Reviewing a minibinder against a BFN domain protein

This site asks a binder to cover two unlike surfaces at once: a set of strands where hydrophobic side chains lie among polar and charged ones, and a helical stretch rich in aromatic, aliphatic and acidic residues. The target is a BFN domain-containing protein from the Terrabacteria group, and the binder is a three-helix design of 77 residues. All structures and outcomes here come from computation, with nothing measured.

Target sequence: MVEMTVESVRINLATQQRVVILKATQQERYLFIWIAHAEAYAIAVELQGATSQRPLTHDLLKNVIGELGAHLESIVISDLIDEIFYARLVLDVAGRHVEIDSRPSDAIALAVRTKTPIYIDESVLERAGVTLETSEESPTEKENDVQSMKEDENLDAYRDFINSLDVLDEFGKD

Starting binder: PPGAFQKLYFLAQILLEKMGLTEEAEEFEEYMVEIVEEVEEEAEEEEESEEGEEERDRILMKKIAEFVERVLKKAAQ

Modelled complex:
């Protein structure tokens, strides 16, 4: 299990598609999950600390869980099946361990409200995650930095950016 | 899960923001709205196919890479 934080909720303005972006707490590893408009709003509102006069659906969900005597311990993004992400709510109900299937968007909207940990299964992050690498990492590369000008440093960052998107080859695969 | 174009789009935004190039990240969004519209207009003139969709995505990703390269080169001056 890898602990994740919500980096942001973003919209591709060109395509109107909405994404929640999770980042590993200890690494430059990212997971991108498509989410619908209402769930994107629910996550974004909570991240911004905004309040509304009436509870949103996910505020109500939090309240119901609490009023029924349950405690949300964590959420887990547990599977990627047929290009659909699955999540589980991990609850304690009067000392019983309970897990409930959930869309990642709903689980995340709840987790940000309850300030509970977000985890991802390593296999899911390995299959669907993206690593943003930097060129500073290998000590064996010191010798050839002489060729790098300031432009070369930016070109190395650009090249690492492109290479960190191994998914470019996935277009034609499969 | 998002495809390669979408991942590159959002990673480009993240990269620019991490480098403190916040205005350039906003310019990137405006630029990509125009480019997607141009690519979509061209697609309407041509027969639609899976190969056409893949080609459009490659064009879009190339435009992202070119934008980021220009901005990074400028920031290095």

Each trial alters the parent sequence, meaning the best design so far, and is judged against it. Substitutions always refer to the binder.

Trial 1 makes E48G in a binder loop, where Glu48 has no lasting contact with the target. The variant is predicted to perform on par with the parent sequence, which stays. Gly48 makes no contact either, so the interface probably has little use for this side chain.

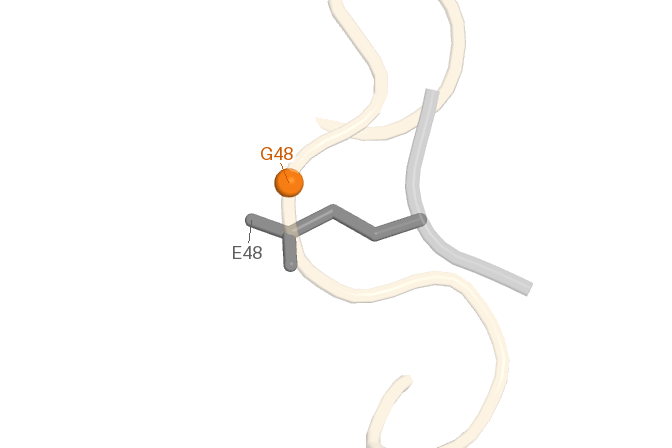
E48G is shown with the old residue in gray and the new in orange; target residues, blue in close-ups, are too distant to appear. Here and below, any dashes link polar atoms that lie close in one sampled model; only those that persist from model to model count as bonds in the text.

Trial 2 makes P1N/P2W at the binder's N-terminus. Pro1 rests against target Leu80, Glu83 and Phe85, and Pro2 against target Phe32 and Trp34. Predicted affinity is retained, and the pair is not adopted. Asn1 has no stable partner, Trp2 lies against target Gln17 and Trp34, and binder Lys7 leaves target Val130. Gains and losses may cancel, or these contacts may count for little.

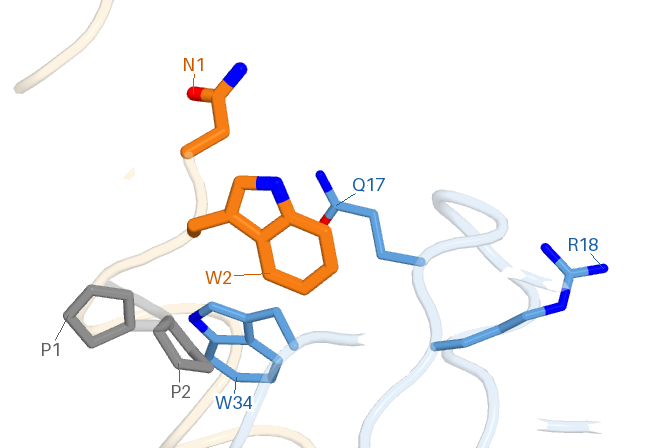
P1N/P2W is shown with target Gln17, Arg18 and Trp34.

Trial 3 makes M61L in helix 3, where Met61 touches target Leu168. In modelled binding this is neither a gain nor a loss, and methionine stays. The shorter Leu61 gives up the contact, which suggests that it contributes little in this pose.

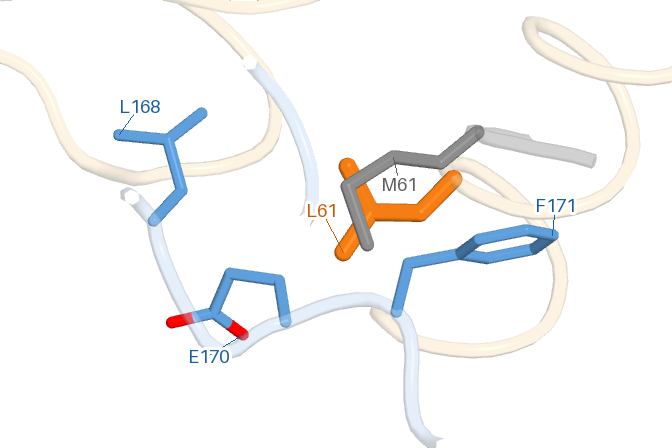
M61L is shown with target Leu168, Glu170 and Phe171.

Trial 4 makes L15Y/M19H in helix 1. Leu15 sits against target Phe161, while Met19 has no consistent contact. The variant is predicted to bind the target better and becomes the parent sequence. Tyr15 meets target Leu132, Leu165 and Leu168, and His19 also reaches Leu168. The binder repositions, bringing its Met61 onto target Ala157 and its Ala65 onto target Asp160 and Phe161, while binder Ala4, Leu8 and Glu69 part from target Leu168, Leu165 and Tyr158, respectively. The two rings plausibly cover the leucine patch more fully, but neither substitution can be credited alone.

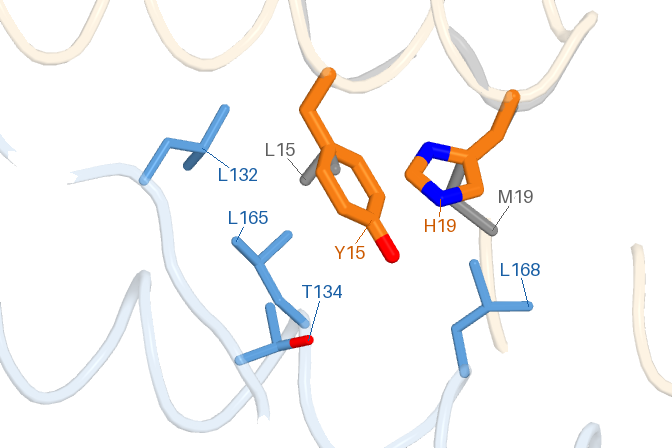
L15Y/M19H is shown with target Leu132, Thr134, Leu165 and Leu168.

Trial 5 makes P1G, removing the ring that lies against target Leu80, Glu83 and Phe85. By the model's reckoning the variant is as good a binder as the parent sequence, which is kept. Gly1 holds none of these contacts, binder Leu11 leaves target Val130, and binder Glu69 leaves target Ser164. The terminal packing again looks dispensable.

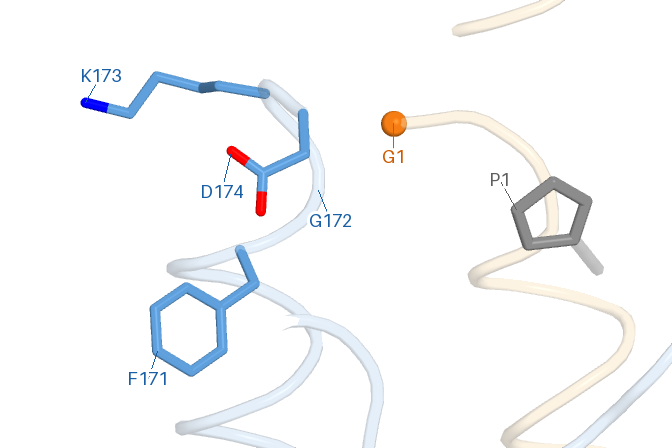
P1G is shown with target Phe171, Gly172, Lys173 and Asp174.

Trial 6 makes F10Y in helix 1. Phe10 sits on the target's strands among Arg10, Ile11, Asn12, Val19, Ile21, Phe32 and Trp34. The substitution is expected to weaken binding and is dropped. Tyr10 hydrogen-bonds to the backbone of target Asn12 but loses Ile11 and Trp34. Binder Gln13 gains a hydrogen bond to target Arg10, while binder Gln6 loses its bonds to target Asn12, Thr15 and Gln17. Accommodating the hydroxyl seems to cost more in packing and neighboring hydrogen bonds than it returns.

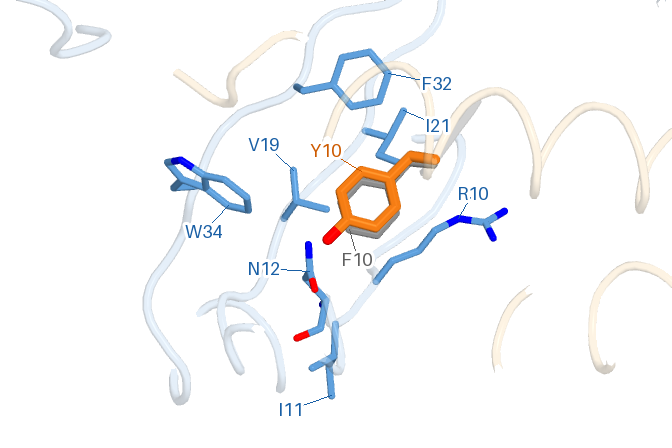
F10Y is shown with target Arg10, Ile11, Asn12, Val19, Ile21, Phe32 and Trp34.

Trial 7 makes F5W in helix 1, where Phe5 only grazes target Asn12 and Thr15. In the prediction, the variant performs better than the parent sequence and replaces it. Trp5 settles against target Thr15, and binder Lys7 gains target Trp34, although binder Pro1, Pro2 and Gln6 lose their packing with target Phe85, Phe32 and Trp34, respectively. The larger indole probably reaches a loop that the phenyl ring can hardly touch.

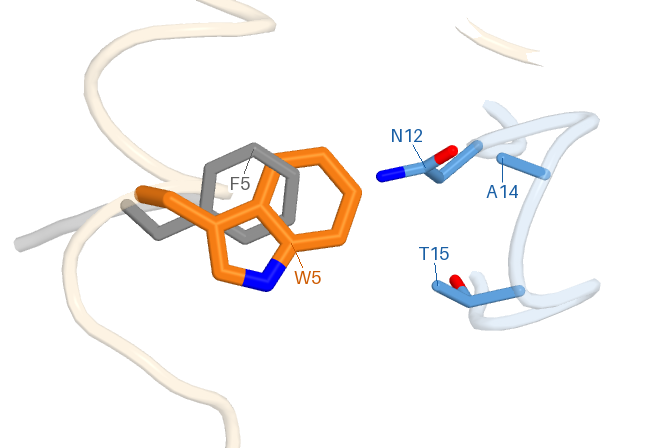
F5W is shown with target Asn12, Ala14 and Thr15.

Trial 8 makes E69A in helix 3, where Glu69 currently has no regular target partner. Computed affinity holds level, and the parent sequence is unchanged. Ala69 just brushes target Ser164, so the acidic group appears to do little for the interface.

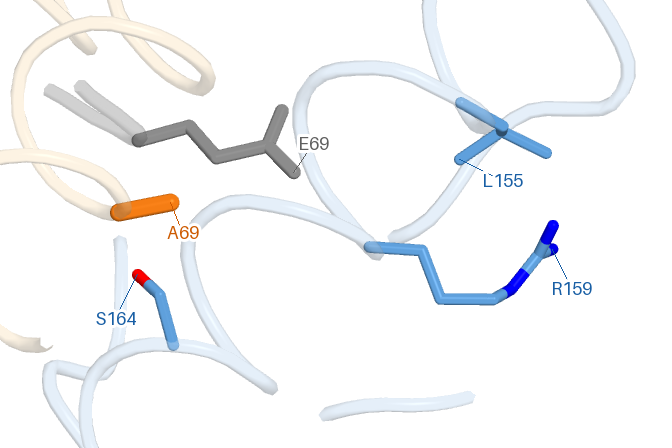
E69A is shown with target Leu155, Arg159 and Ser164.

Trial 9 makes K18L in helix 1, where Lys18 forms a salt bridge with target Glu28. In terms of predicted binding this is a large step backward, and lysine stays. Leu18 finds target Leu132 and the pose moves. Binder Gln6, Lys7 and Phe10 gain packing with target Gln17, Leu168 and Trp34, respectively, but Gln6 loses its hydrogen bonds to target Asn12, Thr15 and Gln17. The charge pair likely holds helix 1 in register, a job that added hydrophobic contact does not take over.

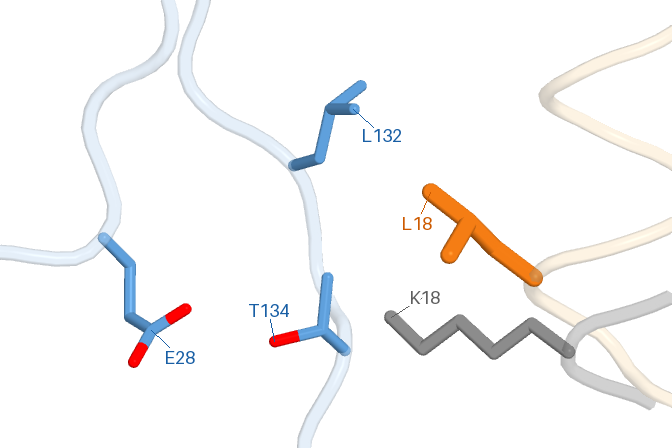
K18L is shown with target Glu28, Leu132 and Thr134.

Trial 10 repeats P1G, now that Pro1 only skims target Glu83. The variant is modelled to bind about as well and is not carried forward. Gly1 forms a backbone hydrogen bond with target Glu83, while binder Tyr15 loses target Leu132 and binder Glu54 approaches the like-charged target Glu153. These small changes may offset one another.

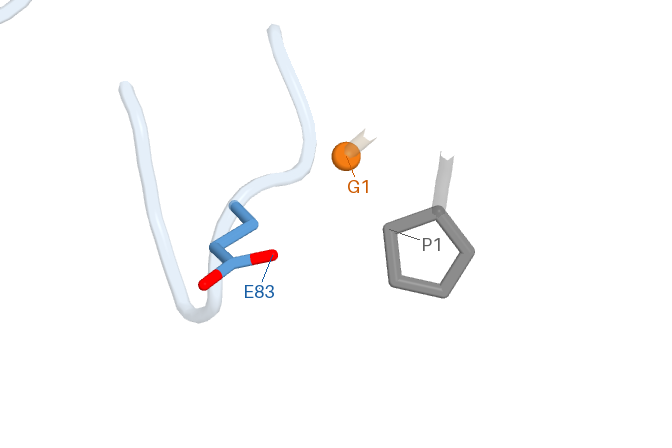
P1G is shown with target Glu83.

Trial 11 makes K62R in helix 3, where Lys62 does not engage the target. The model rates the variant as good a binder as the parent sequence, which stands. Arg62 keeps the charge and also finds no steady partner, which probably explains the tie.

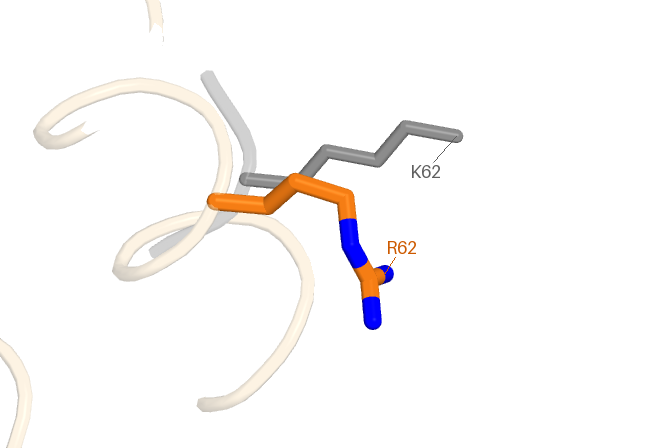
K62R is shown with no target residue near enough to draw.

Trial 12 makes L8A in helix 1, where Leu8 lies against target Tyr158 and Phe161. It is expected to leave binding as is, and leucine is kept. Ala8 only lightly touches target Leu165 and Leu168. In a shifted pose, binder Lys7 reaches target Leu168, and binder Tyr15 packs against target Ala157 and hydrogen-bonds to its backbone, while binder Gln6 loses its bonds to target Asn12 and Thr15. The new contacts may compensate for the lost ones.

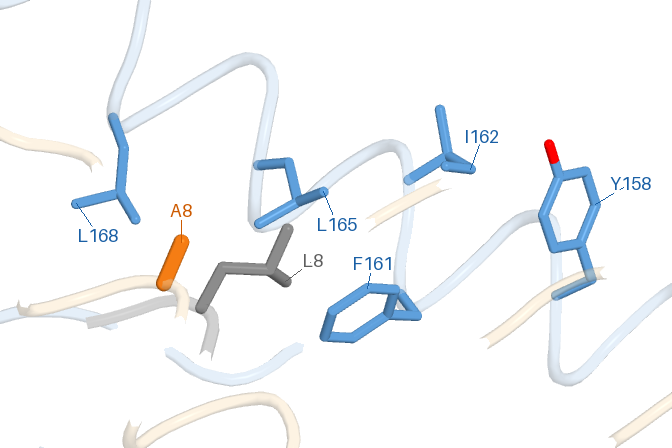
L8A is shown with target Tyr158, Phe161, Ile162, Leu165 and Leu168.

Trial 13 makes P1G/K62R, with Pro1 grazing target Glu83 and Lys62 lacking a partner. Predicted affinity stays where it was, as does the parent sequence. Gly1 still grazes Glu83, Arg62 brushes target Asp156, Ala157 and Asp160, and binder Tyr15 gains a hydrogen bond to the backbone of target Leu165. The arginine forms no salt bridge, so its approach to the aspartates may be too loose to matter.

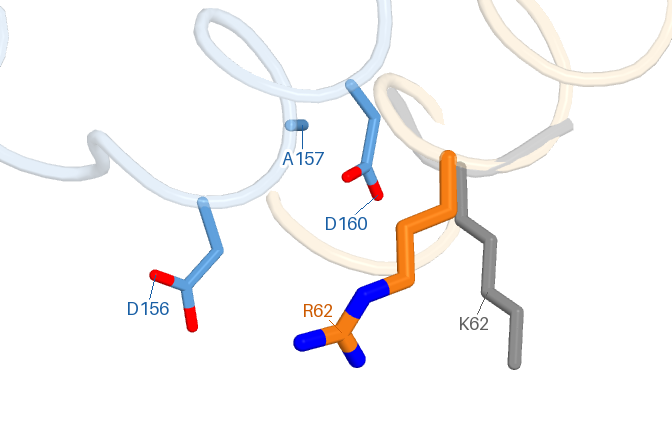
K62R is shown with target Asp156, Ala157 and Asp160.

Trial 14 makes L8N, putting an amide where Leu8 meets target Tyr158 and Phe161. Computed binding shows neither gain nor loss, and the substitution is set aside. Asn8 contacts target Leu165 and hydrogen-bonds to its backbone. As the pose adjusts, binder Tyr15 takes up target Phe161 and binder Leu72 takes up Tyr158. As with alanine, rearrangement seems to make up for the missing leucine.

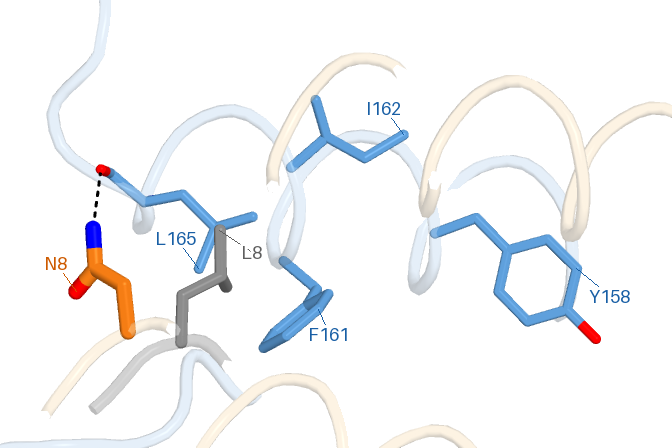
L8N is shown with target Tyr158, Phe161, Ile162 and Leu165.

Trial 15 makes A76L near the end of helix 3, where Ala76 has no persistent contact. The variant is predicted to bind about as well, and alanine remains. Leu76 gains no steady contact, so the added bulk apparently goes unused.

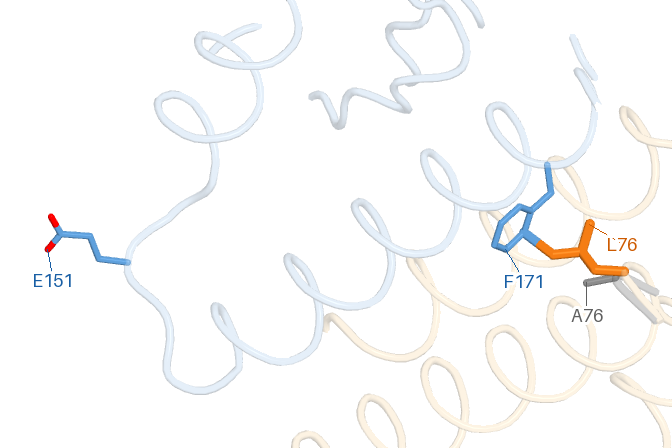
A76L is shown with target Glu151 and Phe171.

Trial 16 makes E29A in helix 2, where Glu29 lies against target Leu13. By the model's reckoning the variant is a stronger binder, and it becomes the parent sequence. Ala29 keeps the Leu13 contact, and binder Tyr9 and Tyr15 gain hydrogen bonds to the backbones of target Leu13 and Leu165, respectively. Binder Glu54 also comes close to target Glu153, a possible repulsion. Removing a carboxylate from beside a leucine plausibly lowers the cost of shedding water and lets this target loop seat better.

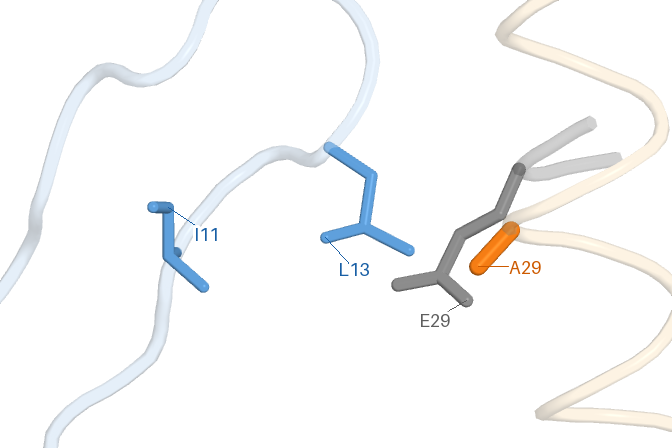
E29A is shown with target Ile11 and Leu13.

Trial 17 makes G52A in helix 3, where Gly52 is out of contact with the target. Binding is expected to stay as it is, and the parent sequence is retained. Ala52 is likewise out of contact. Alanine generally favors a helix more than glycine does, but any such benefit does not show at the interface.

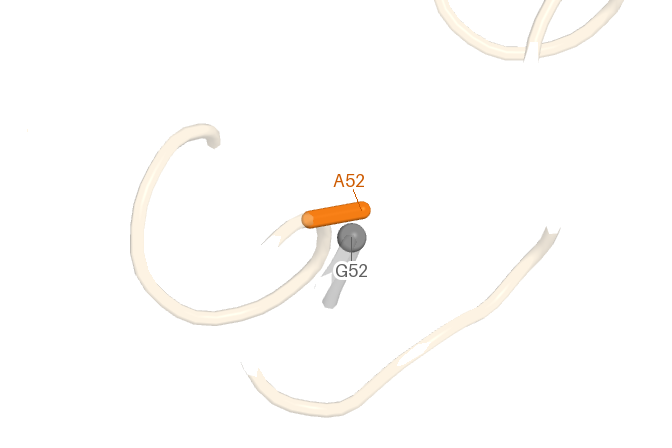
G52A is shown with no target residue in drawing range.

Trial 18 makes E69A/K73R in helix 3. Glu69 now rests on target Ser164, and Lys73 just reaches target Val167. The variant is computed to perform on par with the parent sequence and is not taken up. Ala69 keeps only a light touch on Ser164, while Arg73 lies against target Phe171. Binder Leu11 and Ile64 lose target Phe161, and binder His19 loses target Leu168, so the pair may simply trade one set of contacts for another.

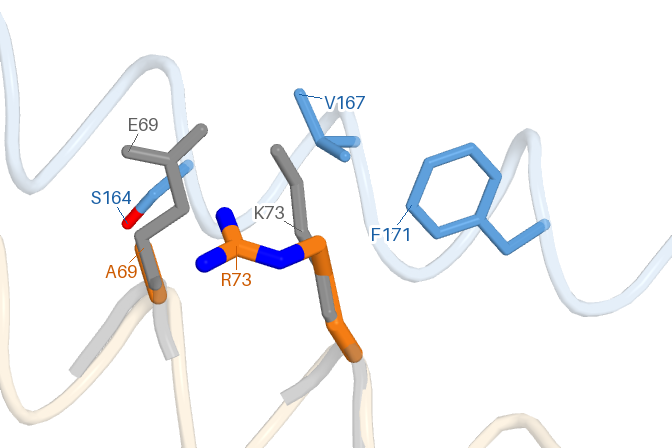
E69A/K73R is shown with target Ser164, Val167 and Phe171.

The best design overall comes from trial 16 and carries F5W/L15Y/M19H/E29A. It is predicted to bind far better than the starting design, and its interface is modelled with confidence.

Final binder: PPGAWQKLYFLAQIYLEKHGLTEEAEEFAEYMVEIVEEVEEEAEEEEESEEGEEERDRILMKKIAEFVERVLKKAAQ

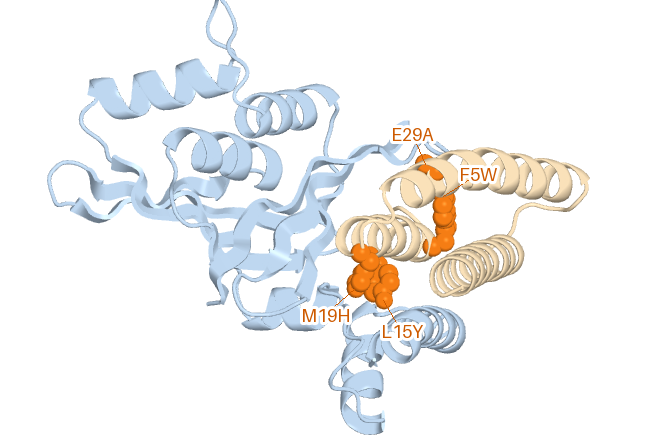
The final complex is shown with the target in pale blue, the binder in pale orange and the side chains that differ from the start as orange spheres.

The predictions favor a binder whose helix 1 carries most of the interface. On the strand side, they favor phenylalanine at binder position 10, against target Val19, Ile21 and Phe32, and a positive charge at position 18, paired with target Glu28. Binder Gln6 hydrogen-bonds to target Asn12, Thr15 and Gln17. That network disappears in both variants predicted to bind worse, although L8A loses part of it without penalty. Binder Leu11 and Ile14 add hydrophobic packing and Glu17 pairs with target Arg10, but these three positions, like Gln6, are not tested directly.

Around that core, the predictions favor a large aromatic at binder position 5 beside target Thr15, and a small nonpolar residue at position 29 beside target Leu13. They also favor binder Tyr15 and His19, taken together, over the patch formed by target Leu132, Leu165 and Leu168. Binder position 8 accepts smaller or polar residues with a change of pose, and the substitutions tried at the N-terminus, at position 48 and along helix 3 make little difference. What the predictions advise against is a glutamate beside target Leu13, a hydroxyl on binder Phe10 and, above all, exchanging the salt bridge of binder Lys18 for hydrophobic contact.